Designing a nanobody against the sporulation protein YabP, round by round

Our target was YabP, a protein from an unclassified Candidatus Arthromitus bacterium, belonging to a family associated with spore formation. The chain we worked with may be only one domain of it.

The target sequence: MEHKKDNSTELTKKSNILLENRRNISISGVFEVLSFDDEKVTLNTVLKKLEIIGNNLKISKLDLKNGEISITGNINECRYLDDKKVKSEKSKFSLVKKLLGKNK

The site lay mostly on exposed strands. Val33, Phe36, Ile59 and Leu62 of the target gave it a greasy surface, Lys58 and Lys61 added positive charge, and Asp37 and Asp38 sat at an acidic edge. The strand backbone also offered places to hydrogen-bond.

The binder was a nanobody, a single antibody domain that reaches its target mainly through three loops, CDR1, CDR2 and CDR3. Its residues are numbered straight along the chain, not by an antibody scheme.

The starting nanobody: QVQLQESGGGLVQAGGSLRLSCVASGRIPDNTQLVWFRQAPGKERKFVAAILGELINYAESVKGRFTISRDNAKNTVHLQMNSLKPEDTAVYYCHSYDSSSGEEYWGKGTQVTVSS

Structure prediction before any mutation:
Amino acid sequence: MEHKKDNSTELTKKSNILLENRRNISISGVFEVLSFDDEKVTLNTVLKKLEIIGNNLKISKLDLKNGEISITGNINECRYLDDKKVKSEKSKFSLVKKLLGKNK
Amino acid sequence: QVQLQESGGGLVQAGGSLRLSCVASGRIPDNTQLVWFRQAPGKERKFVAAILGELINYAESVKGRFTISRDNAKNTVHLQMNSLKPEDTAVYYCHSYDSSSGEEYWGKGTQVTVSS
Repeated sequence: MEHKKDNSTELTKKSNILLENRRNISISGVFEVLSFDDEKVTLNTVLKKLEIIGNNLKISKLDLKNGEISITGNINECRYLDDKKVKSEKSKFSLVKKLLGKNK
Repeated sequence: QVQLQESGGGLVQAGGSLRLSCVASGRIPDNTQLVWFRQAPGKERKFVAAILGELINYAESVKGRFTISRDNAKNTVHLQMNSLKPEDTAVYYCHSYDSSSGEEYWGKGTQVTVSS
């Protein structure tokens, strides 16, 4: 018999992020921890890869059966990783446009 | 109150191996994050390897050469260091974090010197 993880578990397809006091971040919808150290934790989530960047990061709760992780430390960034380099080039191009149009 | 004691450092030629141990004097909960850091002279302390349950991660510079492991019965964490390079020269520190209490503990460090 096939074991199917049906779409009836729509709540498990959600990934929520709760950031408290910039010190504690709790994330749901996590499939795995791809890497972690004291400055960066990289997660594979239902909404793609997610990076948590900071200082003195420690994993305070890890429950991958329920797709949950909590991290404590000084949180600086929380960002999703896209496959495309176009965002980088767009950001660079947008900055140039701002500089050129500053006096208008 | 937990005290951490590192051992196993020393002088070794490049390409050689060392095994570091970190022994805790008190009870360490099963789900305690254990980390090796290192600090070269004049540099900031840097992450080397961590173990939390079955989750293991390494700094890119040591992947494939270093292996972290834990012996819960002896309250000990090990760092097996193979193919050592002069760049690995540093004081190595053991660190533990207890998520239930929020307490952090540091060892006093063990010197590793890799000669070329």

In the starting model, CDR2 covered the greasy patch, with binder Leu52 on target Ile59 and Leu62, and binder Leu55 on target Val33, Phe36 and Leu62. CDR3 worked around target Lys58 and Ser60. The structures here are predicted, and every verdict on binding is likewise a computer's estimate, drawn from how a structure prediction model rated the interface; nothing was measured. Each round tried mutations on the best design so far, which I'll call the baseline.

Round 1. The mutations were Ala50Asp in CDR2 and Ser99Asn in CDR3. Predicted affinity fell far, and the baseline stayed. Binder Ala50 had rested on target Phe36, while Ser99 touched target Ser60 and hydrogen-bonded to its backbone. With both changed, the model could not settle on a placement. A likely factor is the charge of Asp50, poorly suited to a spot beside an aromatic ring, though the pair was never separated.

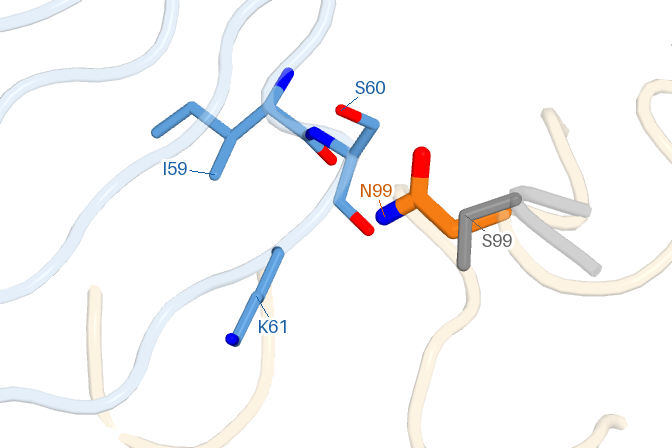
Ser99Asn laid onto the earlier design's pose, with the old side chain gray, the new one orange, and target Ile59, Ser60 and Lys61 blue. Dashes in these pictures mark polar contacts in a single prediction; the discussion ignores those that don't recur across predictions.

Round 2. Next came Leu52Trp in CDR2 with Ser99Asp in CDR3. The variant ranked far lower than the baseline, which was kept. Binder Leu52 had filled a greasy spot against target Ile59 and Leu62, and Ser99 had its hydrogen bond to the backbone of target Ser60. No trustworthy arrangement came back for either replacement. Perhaps Trp was simply too bulky for the space Leu52 had occupied, but Asp99 may share the blame.

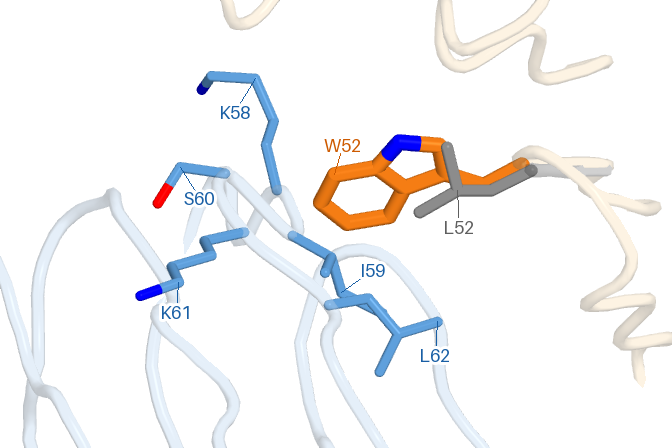
Leu52Trp laid onto the earlier design's pose, near target Lys58, Ile59, Ser60, Lys61 and Leu62.

Round 3. Leu52Val in CDR2 was paired with Glu104Trp in CDR3. By the model, this version was far less likely to bind, so the baseline was unchanged. Binder Glu104 had formed a salt bridge with target Lys58, and Leu52 had covered target Ile59 and Leu62. The predicted interface was lost. Trp carries no charge to answer the lysine, and Val is smaller than Leu; either loss could have contributed.

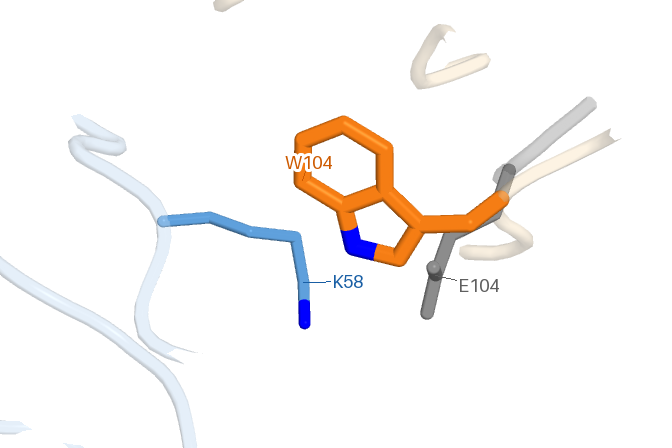
Glu104Trp laid onto the earlier design's pose, beside target Lys58.

Round 4. Here the mutations were Gln33Leu in CDR1 and Gly53Phe in CDR2. Predicted affinity dropped far below the baseline, which carried on. Binder Gln33 had hydrogen-bonded to the backbone of target Ile59, whereas Gly53 had no steady contact with the target. The model lost confidence in the whole docking. Leu cannot make a side-chain hydrogen bond, which may explain part of it, but a large Phe in place of Gly could also have done harm.

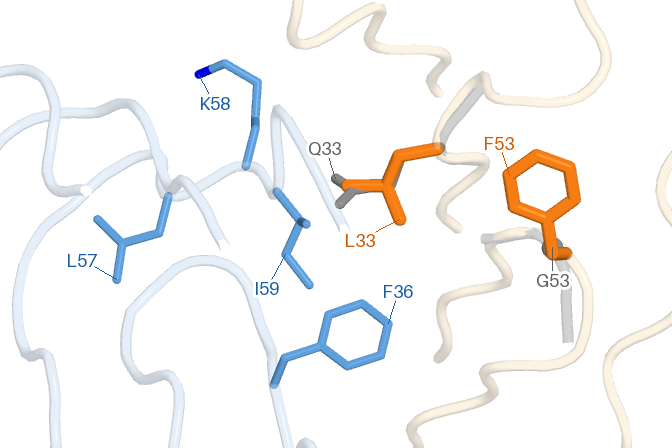
Gln33Leu and Gly53Phe laid onto the earlier design's pose, with target Phe36, Leu57, Lys58 and Ile59.

Round 5. Leu55Tyr in CDR2 went in alongside Glu104Met in CDR3. The pair ranked about level with the baseline, which was retained. The binder, however, sat differently: Tyr55 moved to target Leu64, leaving Val33, Phe36 and Leu62, while Met104 lay against target Ile59, Ser60 and Lys61 instead of pairing with Lys58. Greasy contact may have made up for the lost salt bridge, but only in this altered pose, so it says little about either mutation in the original one.

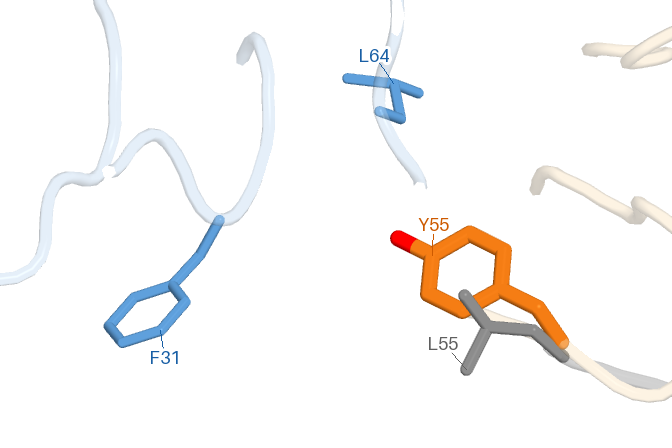
Leu55Tyr in the new pose with the old binder laid onto it, near target Phe31 and Leu64.

Round 6. Two neighbors in CDR2 changed, Ile56Thr and Asn57Ser. Predicted affinity rose, and this design became the baseline. Position 56 made only slight contact with target Phe36 before and after. At 57, Ser kept the hydrogen bond to the backbone of target Phe36 and still touched that residue, but gave up Asn57's contact with target Ser35. The smaller polar side chain evidently sufficed for the hydrogen bond; which mutation brought the gain is unresolved.

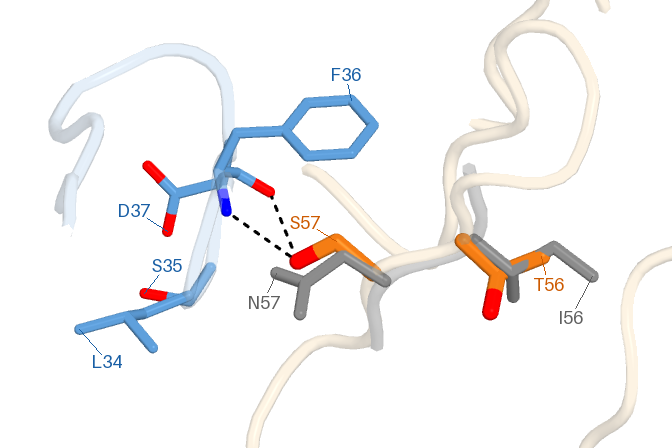
Asn57Ser and Ile56Thr, with target Leu34, Ser35, Phe36 and Asp37.

Round 7. On that new baseline came two CDR3 mutations, Ser99Thr and Glu104Gly. The result ranked far lower, so the round 6 design stayed in place. Ser99 had been hydrogen-bonded to the backbone of target Ser60, and Glu104 had been paired with target Lys58. Neither contact could be confidently modelled afterwards. Gly has no side chain with which to hold a lysine, a plausible reason for the fall, though Thr99 was changed at the same time.

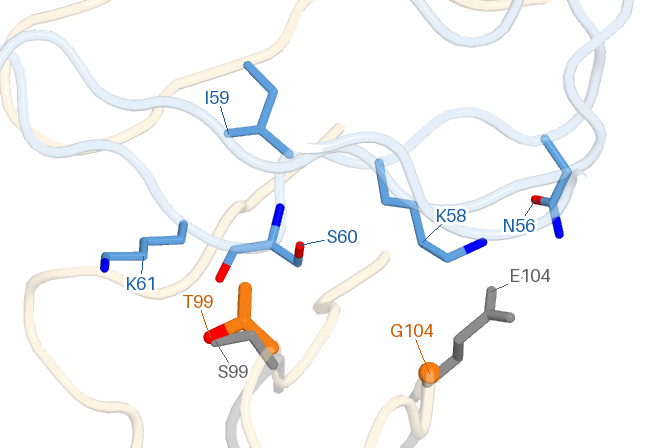
Ser99Thr and Glu104Gly laid onto the earlier design's pose, with target Asn56, Lys58, Ile59, Ser60 and Lys61.

Round 8. The same two CDR3 positions were changed again, to Ser99Gly and Glu104His. By the model's reckoning the variant was far less likely to bind, and the baseline did not move. The hydrogen bond from binder Ser99 to the target Ser60 backbone and the salt bridge from Glu104 to Lys58 were again at stake, and again no dependable pose emerged. His lacks the negative charge of Glu, and Gly lacks any polar side chain, so both contacts probably suffered.

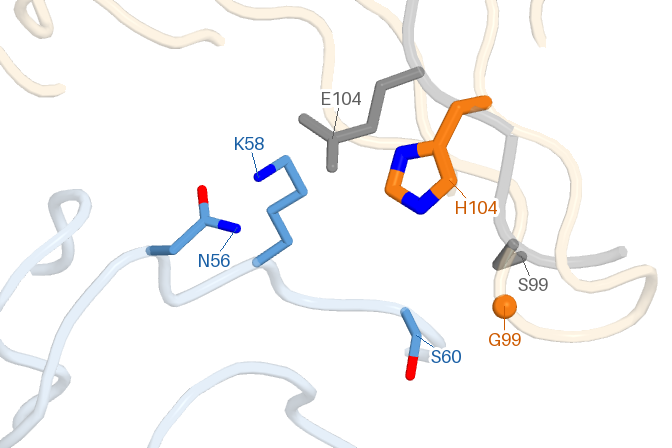
Glu104His and Ser99Gly, near target Asn56, Lys58 and Ser60.

Round 9. Gln33Glu in CDR1 was combined with Tyr97Asn in CDR3. Predicted affinity fell steeply, leaving the baseline as it was. Binder Tyr97 had spread across target Lys58, Ser60 and Thr72, and Gln33 had hydrogen-bonded to the backbone of Ile59. Neither position had a reliable placement in the variant. Asn is smaller than Tyr and has no aromatic ring, so it probably could not cover the same surface; the effect of Glu33 cannot be separated out.

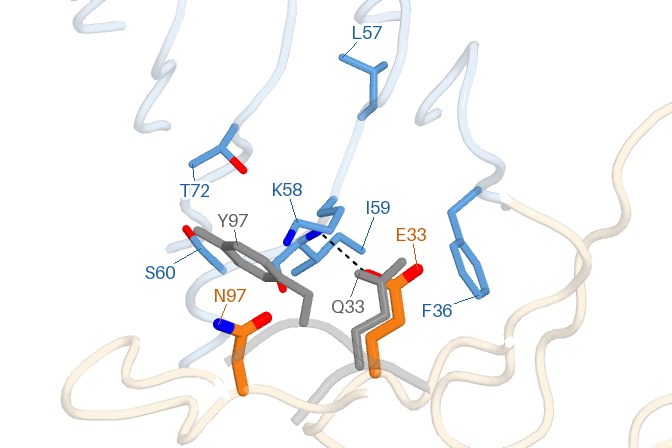
Gln33Glu and Tyr97Asn, with target Phe36, Leu57, Lys58, Ile59, Ser60 and Thr72.

Round 10. Tyr97Asn returned, this time with Leu52Val in CDR2. The design ranked far below the baseline, which was carried forward unaltered. Binder Leu52 had covered target Ile59 and Leu62, while Tyr97 served Lys58, Ser60 and Thr72. The model gave no firm interface. Both replacements are smaller than the originals, and lost contact area on two sides of the site is a reasonable suspicion.

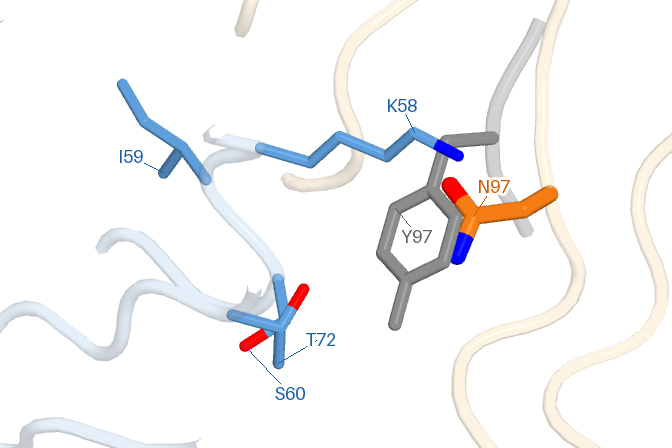
Tyr97Asn, beside target Lys58, Ile59, Ser60 and Thr72.

Round 11. Tyr97Asn appeared once more, now with Ser99Ala, both in CDR3. The predicted affinity was far lower, and the baseline held. Besides the Tyr97 contacts, this pair put at risk the hydrogen bond between the Ser99 side chain and the backbone of target Ser60. No confident docking survived. Ala cannot make that bond, which fits the drop, but Asn97 had been present in other failed pairs too.

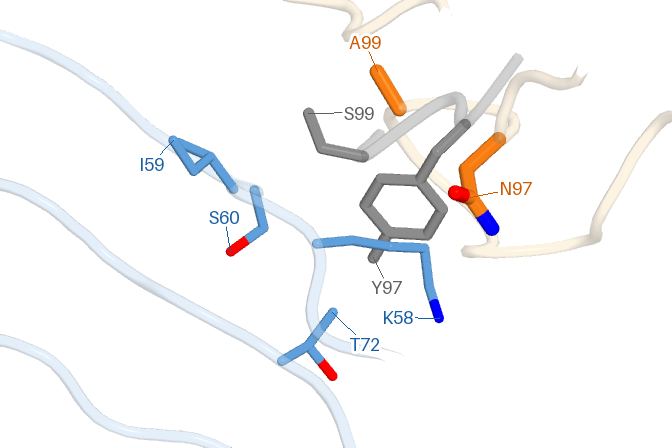
Tyr97Asn and Ser99Ala laid onto the earlier design's pose, with target Lys58, Ile59, Ser60 and Thr72.

Round 12. Thr56Ser in CDR2 was joined by Tyr97Lys in CDR3. This one was much less likely to bind, by the model, and the baseline remained. Binder Thr56 had made only marginal contact with target Phe36, so the larger stake was Tyr97, which lay against target Lys58, Ser60 and Thr72. The prediction offered no settled pose. A lysine brought near the target's own Lys58 would be expected to repel it.

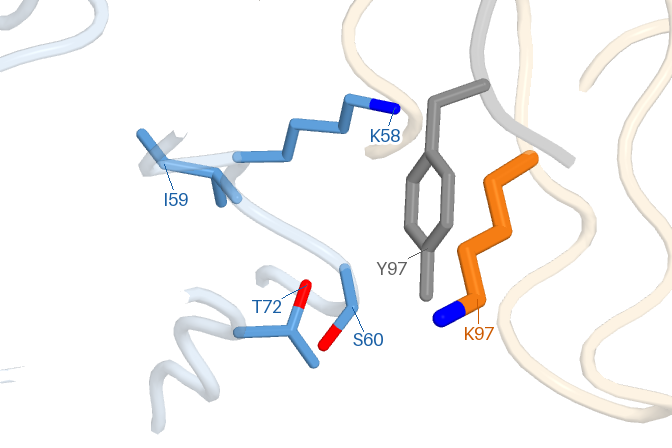
Tyr97Lys, near target Lys58, Ile59, Ser60 and Thr72.

Round 13. Two aromatic mutations entered CDR3 together, Tyr97Phe and Ser99Phe. Predicted affinity fell far once more, with no change of baseline. Phe97 kept the ring of Tyr but lost its hydroxyl, and Phe99 replaced a small side chain that had hydrogen-bonded to the target Ser60 backbone. The model could no longer place them with confidence. Phe99, bulky and unable to make that hydrogen bond, is a plausible culprit, yet Phe97 is not cleared.

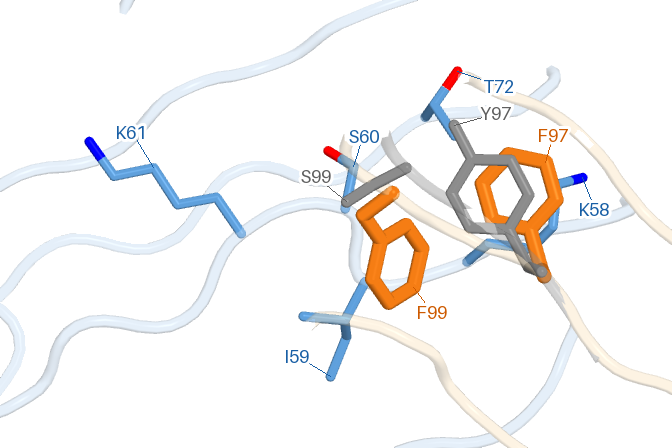
Ser99Phe and Tyr97Phe laid onto the earlier design's pose, with target Lys58, Ile59, Ser60, Lys61 and Thr72.

Round 14. Ile51Phe in CDR2 was tried with Glu104Trp in CDR3. The variant ranked far lower, and the baseline was kept. Here the model did show a pose, but a shifted one. Phe51 still only grazed target Phe36, while Trp104 lay on target Lys58, Ile59 and Ser60. New touches appeared elsewhere, but Tyr97 lost Lys58 and Ser99 lost its backbone hydrogen bond to Ser60. Trp104 gained surface without replacing the charge pairing, which may be why the exchange was poor.

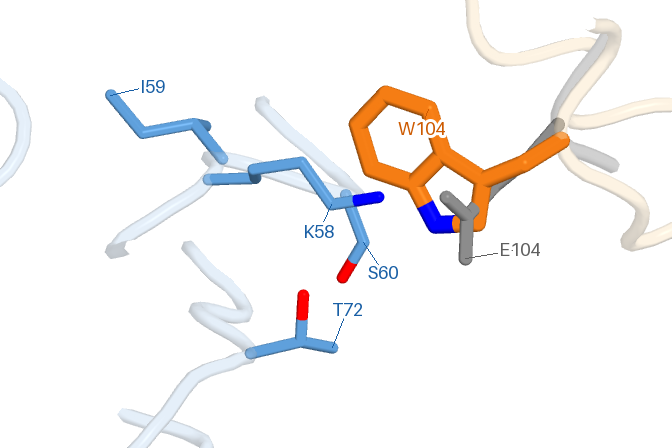
Glu104Trp in the new pose with the old binder laid onto it, near target Lys58, Ile59, Ser60 and Thr72.

Round 15. The mutations were Ala50Val in CDR2 and Tyr97Thr in CDR3. Predicted affinity went far down, so the baseline stood. Binder Ala50 had fitted against target Phe36, and Tyr97 had covered target Lys58, Ser60 and Thr72. Neither replacement was confidently placed. Thr is much smaller than Tyr and has no ring, so lost coverage is a fair inference, while the extra bulk of Val50 may have added to the trouble.

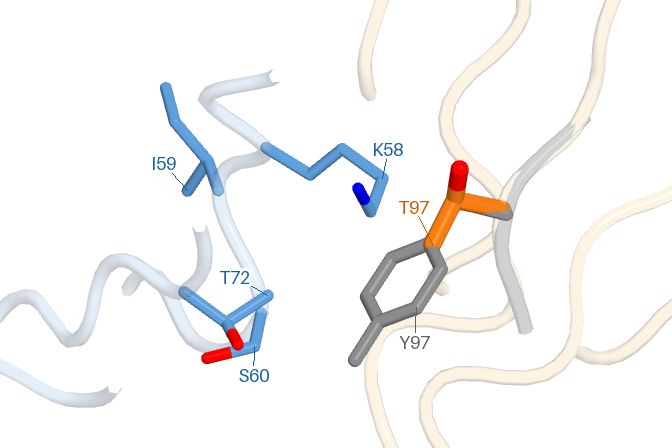
Tyr97Thr laid onto the earlier design's pose, with target Lys58, Ile59, Ser60 and Thr72.

Round 16. Pro29Asp in CDR1 came with Ser99Gln in CDR3. The design ranked higher, and it took over as the baseline. Position 29 had no steady contact with the target in either version. Gln99 exchanged the hydrogen bond to the Ser60 backbone for one to the backbone of target Ile59, and lay against both residues. Its longer polar side chain may help it reach them, though a contribution from Asp29 cannot be excluded.

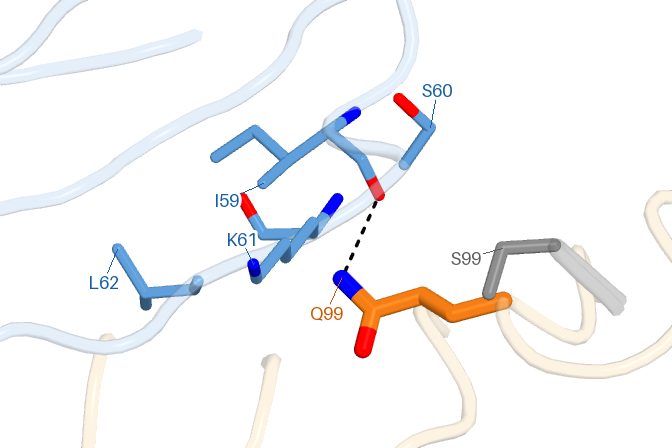
Ser99Gln, with target Ile59, Ser60, Lys61 and Leu62.

Round 17. Built on that design, this round brought Gln33Tyr in CDR1 and Thr56Asp in CDR2. It was far less likely to bind, according to the model, and the baseline was preserved. Tyr33 still touched target Phe36 and gained Lys58, but the hydrogen bond that Gln33 had made to the Ile59 backbone was gone. Asp56 stayed at the margin of Phe36. The lost hydrogen bond may matter, as may a charge placed near an aromatic ring.

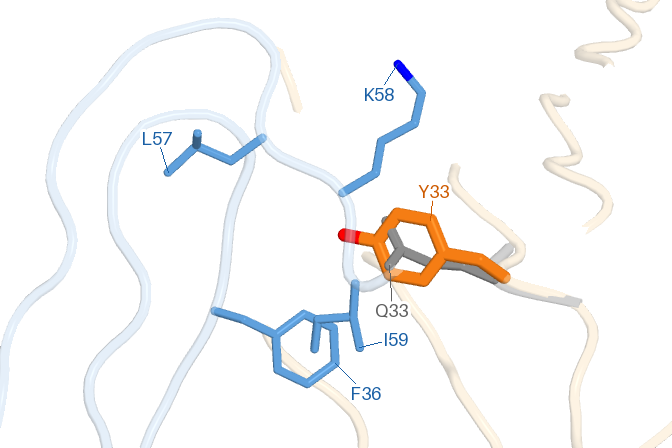
Gln33Tyr, near target Phe36, Leu57, Lys58 and Ile59.

Round 18. Glu54Ser in CDR2 was paired with Asp98Tyr in CDR3. Predicted affinity rose, and the pair became part of the baseline. Neither position had a steady contact with the target before or after, so the contacts do not explain the gain. Both mutations removed a negative charge from the binder, but whether that mattered is an open question.

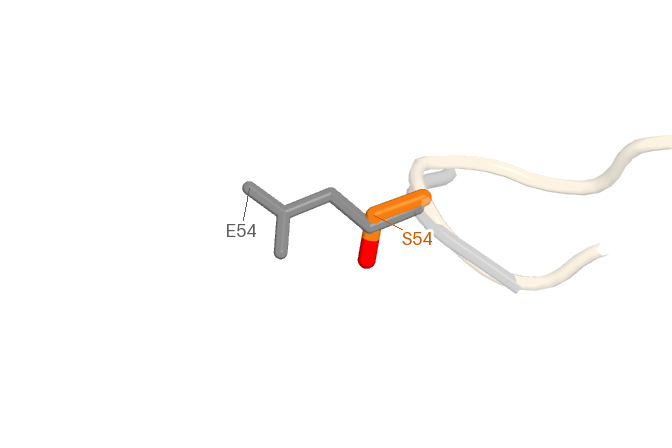
Glu54Ser, where no target residue is close enough to be drawn.

Round 19. Leu52Met and Thr56Ile, both in CDR2, were tested on the round 18 design. The variant ranked lower, a plain drop, and the baseline was not replaced. Met52 still lay on target Ile59 and Leu62, and Ile56, the residue the starting design had carried, still only brushed Phe36. The contacts look the same, so they give no reason for the decline.

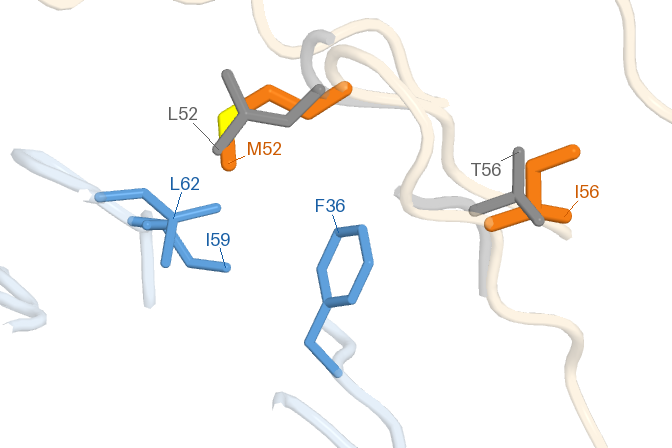
Leu52Met and Thr56Ile, with target Phe36, Ile59 and Leu62.

The best design overall was therefore the one from round 18. It carried Pro29Asp, Glu54Ser, Ile56Thr, Asn57Ser, Asp98Tyr and Ser99Gln, and its predicted affinity was far above that of the starting nanobody, with a confidently modelled interface.

The final nanobody: QVQLQESGGGLVQAGGSLRLSCVASGRIDDNTQLVWFRQAPGKERKFVAAILGSLTSYAESVKGRFTISRDNAKNTVHLQMNSLKPEDTAVYYCHSYYQSSGEEYWGKGTQVTVSS

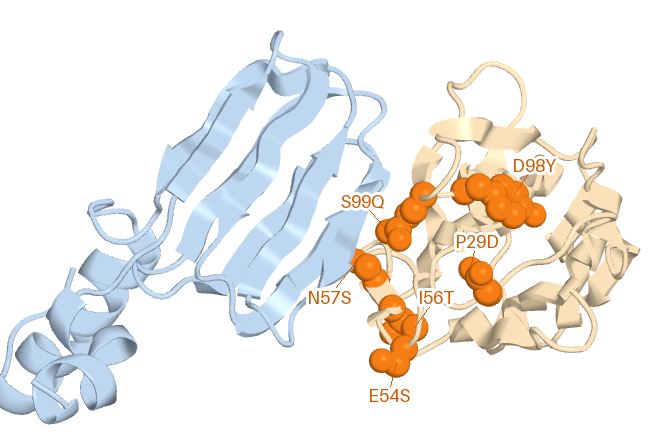
The whole final complex, with the target pale blue, the binder pale orange, and the side chains that differ from the start shown as orange spheres.

So what does this target want from a binder? The predictions favor a greasy CDR2 against the strands, with Leu52 on target Ile59 and Leu62, and Leu55 on Val33 and Phe36. Trp, Val and Met at 52 all came in losing pairs, so Leu is the safest choice there, and small Ala50 looks best kept beside Phe36. At 57, a small polar residue such as Ser can hold the Phe36 backbone.

From CDR1, the predictions favor Gln33, whose side chain hydrogen-bonds to the Ile59 backbone; Leu, Glu and Tyr all appeared in designs that ranked far lower. In CDR3, they favor an aromatic Tyr97 over Lys58 and Ser60, an acidic Glu104 paired with Lys58, and Gln99 reaching the strand backbone. Polarity alone does not explain position 99, since Asn and Thr were in failing pairs as well.

What to avoid, on this evidence, is giving up the negative charge at 104 while keeping this pose, replacing Tyr97, or putting a charge beside Phe36. These lessons carry doubt, because mutations always came in pairs and no partner was tested alone. The gains at 29, 54 and 98 came without steady contacts, a reminder that a contact map does not capture everything the model responds to.